Researcher: The target is a type II toxin-antitoxin system RelE/ParE family toxin from Flavobacterium.

Target sequence: MDVFWSGNAQVNYLEVIEQIFEKWNLDIVLRFENQVKELIEKISQYNYICPSSKIVNLHRCIINEHTSLIYKLDGNIINVIDIIFNQSNHKF

Starting nanobody, numbered sequentially along its chain: QVQLVETGGGLVQPGGSLRLSCTASGFTLIIPLMTWYRQAPGKQRELVAVIIGRRDRTNYTDSVRGRFTISRDNTKNMVYLQMNSLKPEDTAVYYCNVDLSTSWGQGTQVTVSS

A model of the two together, with the target as the first chain:
Amino acid sequence: MDVFWSGNAQVNYLEVIEQIFEKWNLDIVLRFENQVKELIEKISQYNYICPSSKIVNLHRCIINEHTSLIYKLDGNIINVIDIIFNQSNHKF
Amino acid sequence: QVQLVETGGGLVQPGGSLRLSCTASGFTLIIPLMTWYRQAPGKQRELVAVIIGRRDRTNYTDSVRGRFTISRDNTKNMVYLQMNSLKPEDTAVYYCNVDLSTSWGQGTQVTVSS
């Protein structure tokens, strides 16, 4: 499947990586990036592996104890909508 | 997939400078981080420098801090490593990476010798 990142998702991915780097260290950043990559590969294999979010047709995947990935399926495209902190005031 | 090409290595005297370049291709999206690693003969590949995020935050291994500077051109998916005050212990093959451990270029040899 093809993977598309919305502009908002790209910006938030970078912000999350920067915050992890500032708060912890590079090793944690590298682990996080690998977790995201592995999760997207799993979604490509099992399109509905993650439960629905509060918003219809959006799915929320736990990346780790701190962060989640929001996606939807548009035909043969995985559309990454957002990357969020689990403990934030998010709508998902 | 991702193609990585490292250039700019060479032979230089101690105290000299080199500027390494890395071109990453096969991407159509933003690259969240880019790294430089090096591998000396008989040693494991070690992290040298990283550039992260939208604001180009950087970090360096202790042995190169203050001497090396990582930078990038996001419009061309290029990353650079400016190496100043080179020492014999900096001798290694230098690699860039944008995909943590799955794709590697051939690297560029840096040799610091009198």

Modeller: All structures and binding effects here are predictions from computer-generated interfaces, not measurements.

Researcher: Is G53S, in the binder's CDR2, an improvement or a regression over the starting design, our first reference?

Modeller: Neither; it is predicted to perform on par. G53 only grazes the target's L14 and E18, and serine grazes just L14. Elsewhere, the binder's L29 gains the target's Q10, while its I30 loses L14. A small polar side chain seems to fit without adding anything useful, so the reference stays.

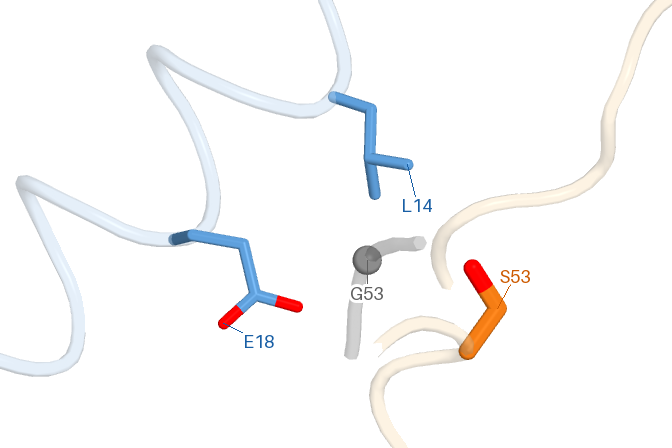
G53S beside the target's L14 and E18, with the old side chain in gray, the new one in orange and target residues in blue. Here and below, any dashes link polar atoms that lie close in one sampled model; some don't hold up in repeat predictions, and the text doesn't count them.

Researcher: What consequence does R54W in CDR2, together with D99E in CDR3, have for binding?

Modeller: Predicted binding becomes weaker, and both are dropped. In the reference, R54 lies against the target's L14 and hydrogen-bonds to E18 through the backbone, while D99 has no steady partner. The candidate has no reliable pose. Tryptophan may suit that acidic neighbourhood less well than arginine, but the two mutations can't be judged separately.

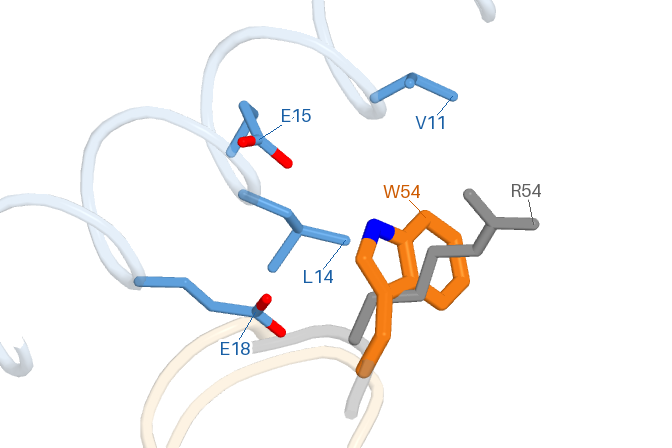
R54W with the target's V11, L14, E15 and E18.

Researcher: Could L33V, in CDR1, boost affinity for the target?

Modeller: No, predicted binding stays level. Leucine rests against the target's L30 and E33, whereas the shorter valine only brushes I17, L26, V29 and E33. The binder's R54 also loses L14. Leucine's extra reach appears dispensable, but shortening it gains nothing, so L33 remains.

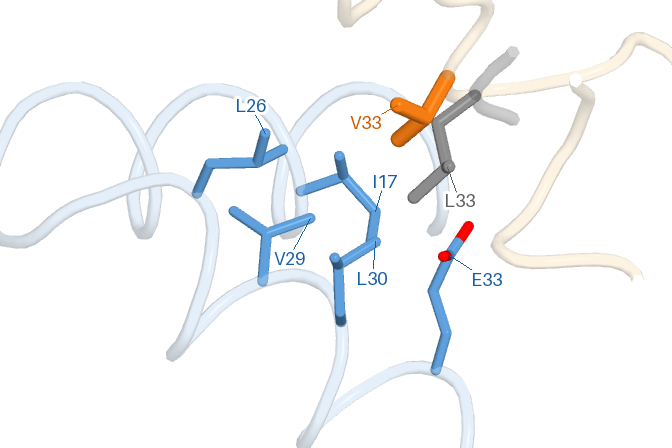
L33V among the target's I17, L26, V29, L30 and E33.

Researcher: Would L33R, combined with L100F in CDR3, help or hurt the interaction?

Modeller: Hurt, according to the prediction. Both binder leucines lie against the target's L30 and E33, and L100 also reaches N34. No dependable pose emerges once they are replaced. A charge near these hydrophobic contacts or a rigid ring could each be hard to accommodate, and either might be responsible. We keep both leucines.

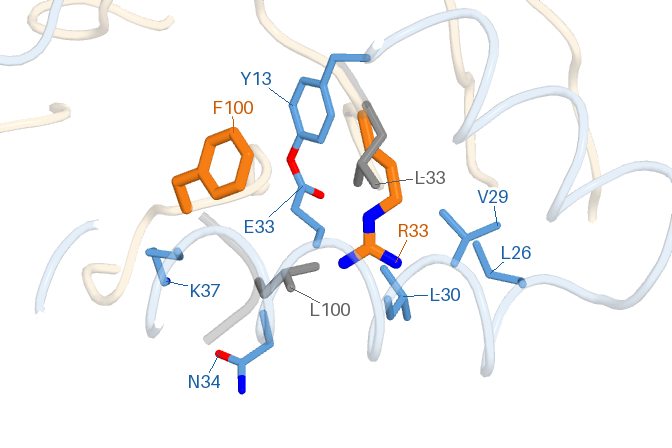
L33R and L100F, laid onto the earlier design's pose, near the target's Y13, L30, E33 and K37.

Researcher: How does R57I, in CDR2, compare with the reference?

Modeller: Its predicted binding is on par. Arginine packs against the target's E18 and F21 and forms a salt bridge with E22. Isoleucine touches the same residues without the charge pairing. That suggests the salt bridge is not essential, or that hydrophobic contact makes up for it. The reference keeps R57.

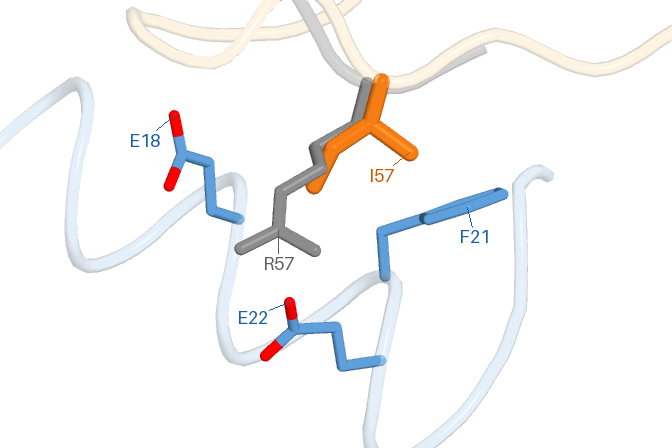
R57I next to the target's E18, F21 and E22.

Researcher: What does P32L, in CDR1, do to binding?

Modeller: Essentially nothing, in the model. Proline sits against the target's Y13 and I17, while leucine contacts L14 and I17. The binder's L29 picks up Q10, and its R54 lets go of L14. The larger side chain seems to trade one hydrophobic contact for another, and it isn't adopted.

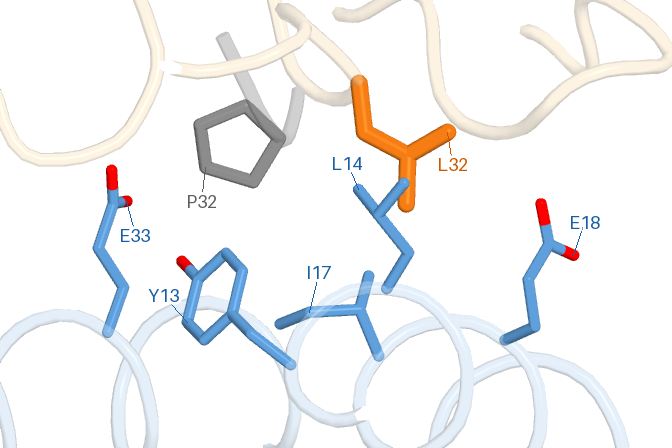
P32L with the target's Y13, L14, I17, E18 and E33.

Researcher: Could P32R, at the same position, strengthen binding?

Modeller: No, binding is expected to stay level, so this isn't adopted either. Arginine gives up proline's contacts with the target's Y13 and I17 and lies against L14, presumably using the nonpolar part of its side chain. It forms no salt bridge, despite the glutamates nearby.

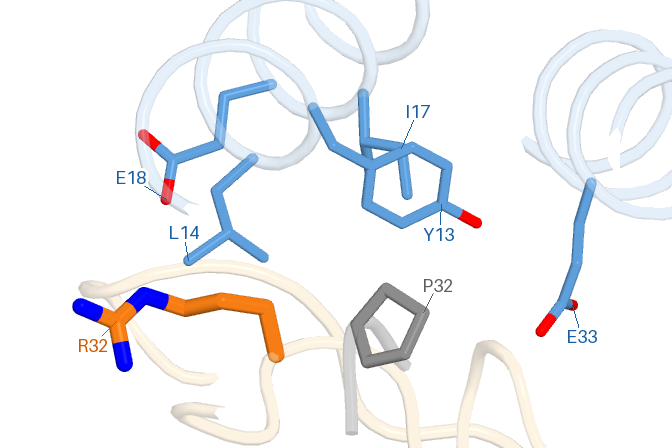
P32R with the target's Y13, L14, I17, E18 and E33.

Researcher: Would pairing L29Q with L33V, both in CDR1, help or hurt?

Modeller: Neither, really, as predicted. Glutamine rests on the target's strand residue W5, just as leucine does, so that contact apparently doesn't require a fully hydrophobic side chain. Valine at binder position 33 keeps the target's E33 but loses L30. The reference is unchanged.

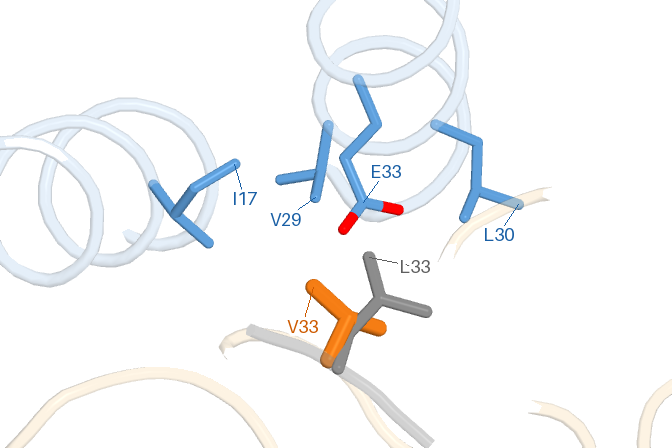
L33V near the target's I17, V29, L30 and E33.

Researcher: Is P32A an improvement or a regression?

Modeller: A predicted improvement, and it becomes the reference. Alanine keeps proline's contacts with the target's Y13 and I17 and adds L14. The binder's L29 also gains Q10, though that happens with G53S and P32L to no benefit. Since leucine and arginine only match proline, I infer that a small side chain, free of proline's backbone constraint, lets the loop settle against this helix.

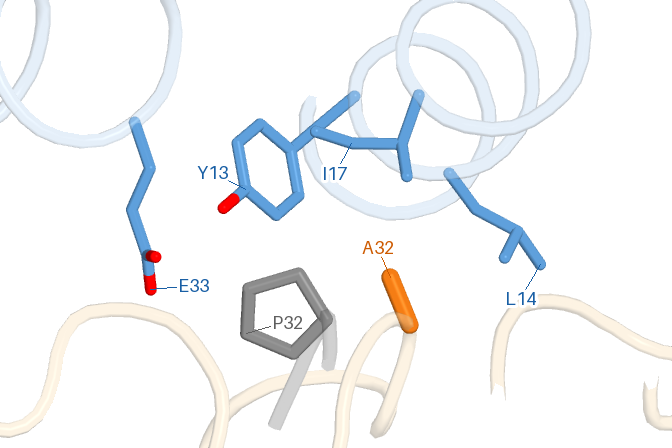
P32A with the target's Y13, L14, I17 and E33.

Researcher: What follows from making G53L and D99W in that new reference?

Modeller: Predicted binding becomes much weaker, so neither is kept. G53 skims the target's L14 and E18, and D99 now skims Y13, E33 and K37. With both enlarged, the model finds no convincing pose. Light contact need not mean spare room, and crowding at either site is a plausible cause.

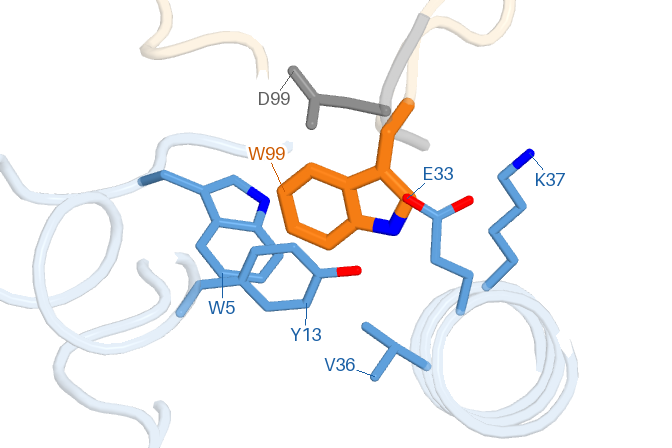
D99W with the target's W5, Y13, E33, V36 and K37.

Researcher: Could R54N with D99Y boost affinity?

Modeller: No, the pair is predicted to reduce it sharply and is discarded. In this reference, R54 forms salt bridges with the target's E15 and E18, besides its L14 contact and backbone hydrogen bond to E18. Asparagine is shorter and uncharged, while tyrosine puts another large ring at binder position 99. Either could matter, and there is no trustworthy pose to tell us which.

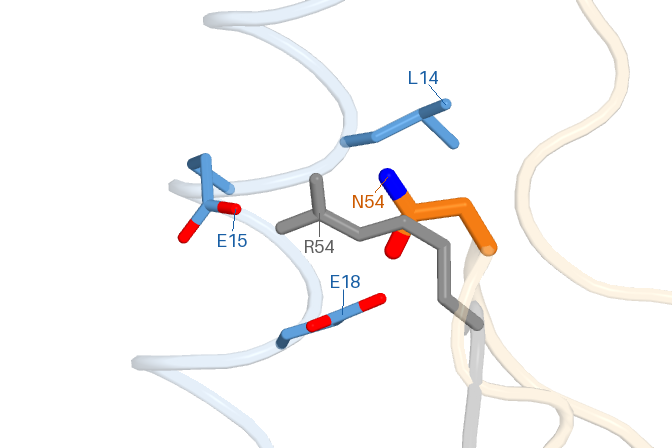
R54N beside the target's L14, E15 and E18.

Researcher: Would T102N, in CDR3, help or hurt?

Modeller: Neither; the prediction is about the same. Threonine makes glancing contact with the target's K37, and asparagine does likewise with K37 and E41. Exchanging small polar residues at what looks like the rim of the interface seems to matter little. T102 stays.

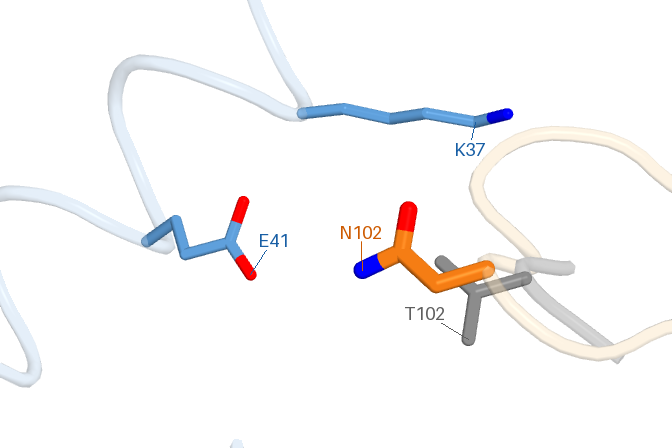
T102N near the target's K37 and E41.

Researcher: Is R55N in CDR2, together with L100D, an improvement or a regression?

Modeller: A predicted regression, and the reference stands. R55 has a salt bridge with the target's E22, whereas asparagine packs against and hydrogen-bonds to E18. In this reference, L100 nestles among the target's W5, Y13, V36 and K37, with a backbone hydrogen bond to E33. Aspartate touches only L30.

The binder's I30 gains W5 and Y13 and its V50 gains F21, but A32 loses Y13 and L14, and L29 loses Q10. I suspect the cost lies in replacing a well-surrounded leucine with a charge, though this pair doesn't isolate it.

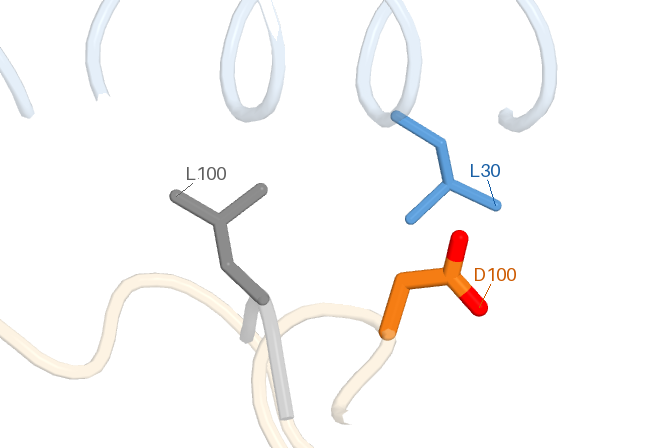
L100D and the target's L30, with the old binder laid onto the new pose.

Researcher: What consequence do G53N and D99N have together?

Modeller: Binding is predicted to weaken, so both are left behind. N99 settles against the target's Y13, but N53 has no lasting contact. The binder's R54 now packs against E18 yet loses its backbone hydrogen bond to it. Its A32 loses L14, and its S101 loses a backbone hydrogen bond to K37. Asparagine may distort the loop where serine is tolerated, but D99N could also contribute.

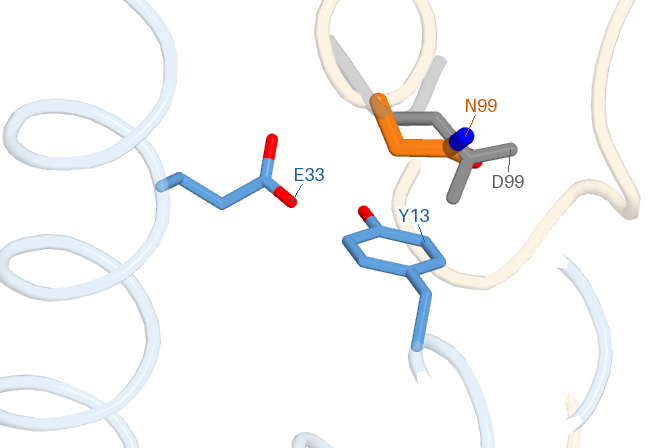
D99N with the target's Y13 and E33.

Researcher: Could R55N combined with D99Q boost affinity?

Modeller: Yes, it is predicted to, and this candidate becomes the reference. Binder position 55 gives up its salt bridge with the target's E22 and has no steady contact, while glutamine packs against Y13, which aspartate only skims. Removing a negative charge near the target's E33 may help. However, N99 also reaches Y13 in a weaker candidate, so that contact doesn't settle which mutation deserves credit. R55N's presence here does make L100D the likelier cause of the earlier loss.

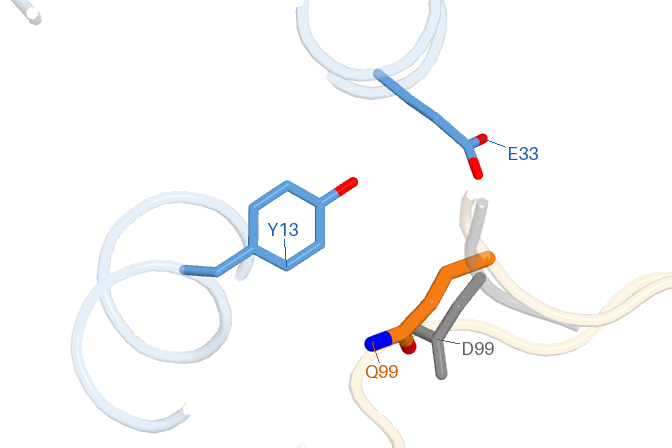
D99Q with the target's Y13 and E33.

Researcher: Would adding N59V in CDR2, along with Q99S, help or hurt?

Modeller: Help, by the prediction, and both are carried forward. Valine touches the target's F21 and L26, as asparagine does, but offers them a nonpolar surface. Serine exchanges glutamine's Y13 contact for a hydrogen bond to E33. Both look chemically favorable, though neither is tested alone.

CDR1 also rearranges. The binder's F27 meets the target's F4, and its T28 and I30 meet W5. Meanwhile L29 leaves W5 and Q10, and I30 loses a backbone hydrogen bond to Q10.

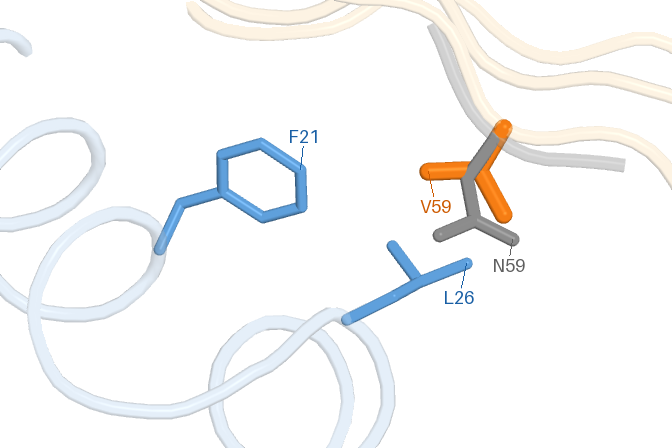
N59V beside the target's F21 and L26.

Researcher: Which design is best overall?

Modeller: That one, which differs from the start by P32A, R55N, N59V and D99S. Its predicted binding is far better than the starting design's, and its interface is modelled with confidence.

Final sequence: QVQLVETGGGLVQPGGSLRLSCTASGFTLIIALMTWYRQAPGKQRELVAVIIGRNDRTVYTDSVRGRFTISRDNTKNMVYLQMNSLKPEDTAVYYCNVSLSTSWGQGTQVTVSS

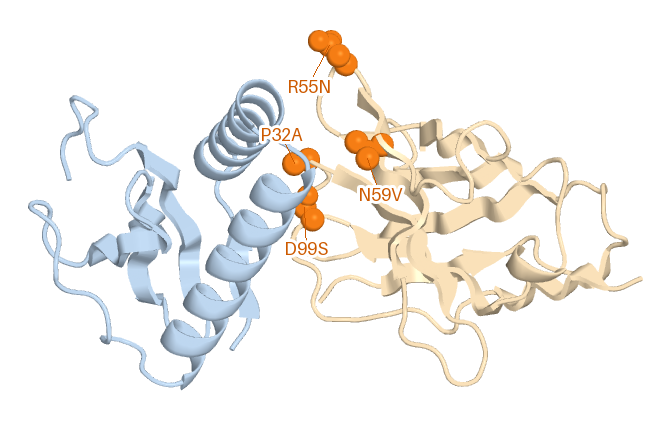
The final complex, with the target in pale blue, the binder in pale orange and the side chains that differ from the start as orange spheres.

Researcher: What does this target want from a binder?

Modeller: The predictions favor hydrophobic coverage of its helices and neighbouring strand, supported by well-placed polar partners. In CDR1, alanine at 32 fits against the target's Y13, L14 and I17, and it is the only mutation with a predicted gain on its own. The binder's F27, T28 and I30 cover the target's F4 and W5, while position 33 accepts leucine or valine.

In CDR2, the nonpolar V50, I52 and V59 cover the target's F21 and L26. Arginine at 54 complements E18, whereas the charges at 55 and 57 appear dispensable. In CDR3, the predictions favor leucine at 100, against the target's W5, Y13, E33, V36 and K37, and a small neutral hydrogen-bond donor at 99, facing E33.

The warnings all come from paired mutations, so they are less certain. The predictions argue against replacing R54, going larger than serine at 53, placing an aromatic ring at 99, introducing arginine at 33, or swapping L100 for aspartate or phenylalanine.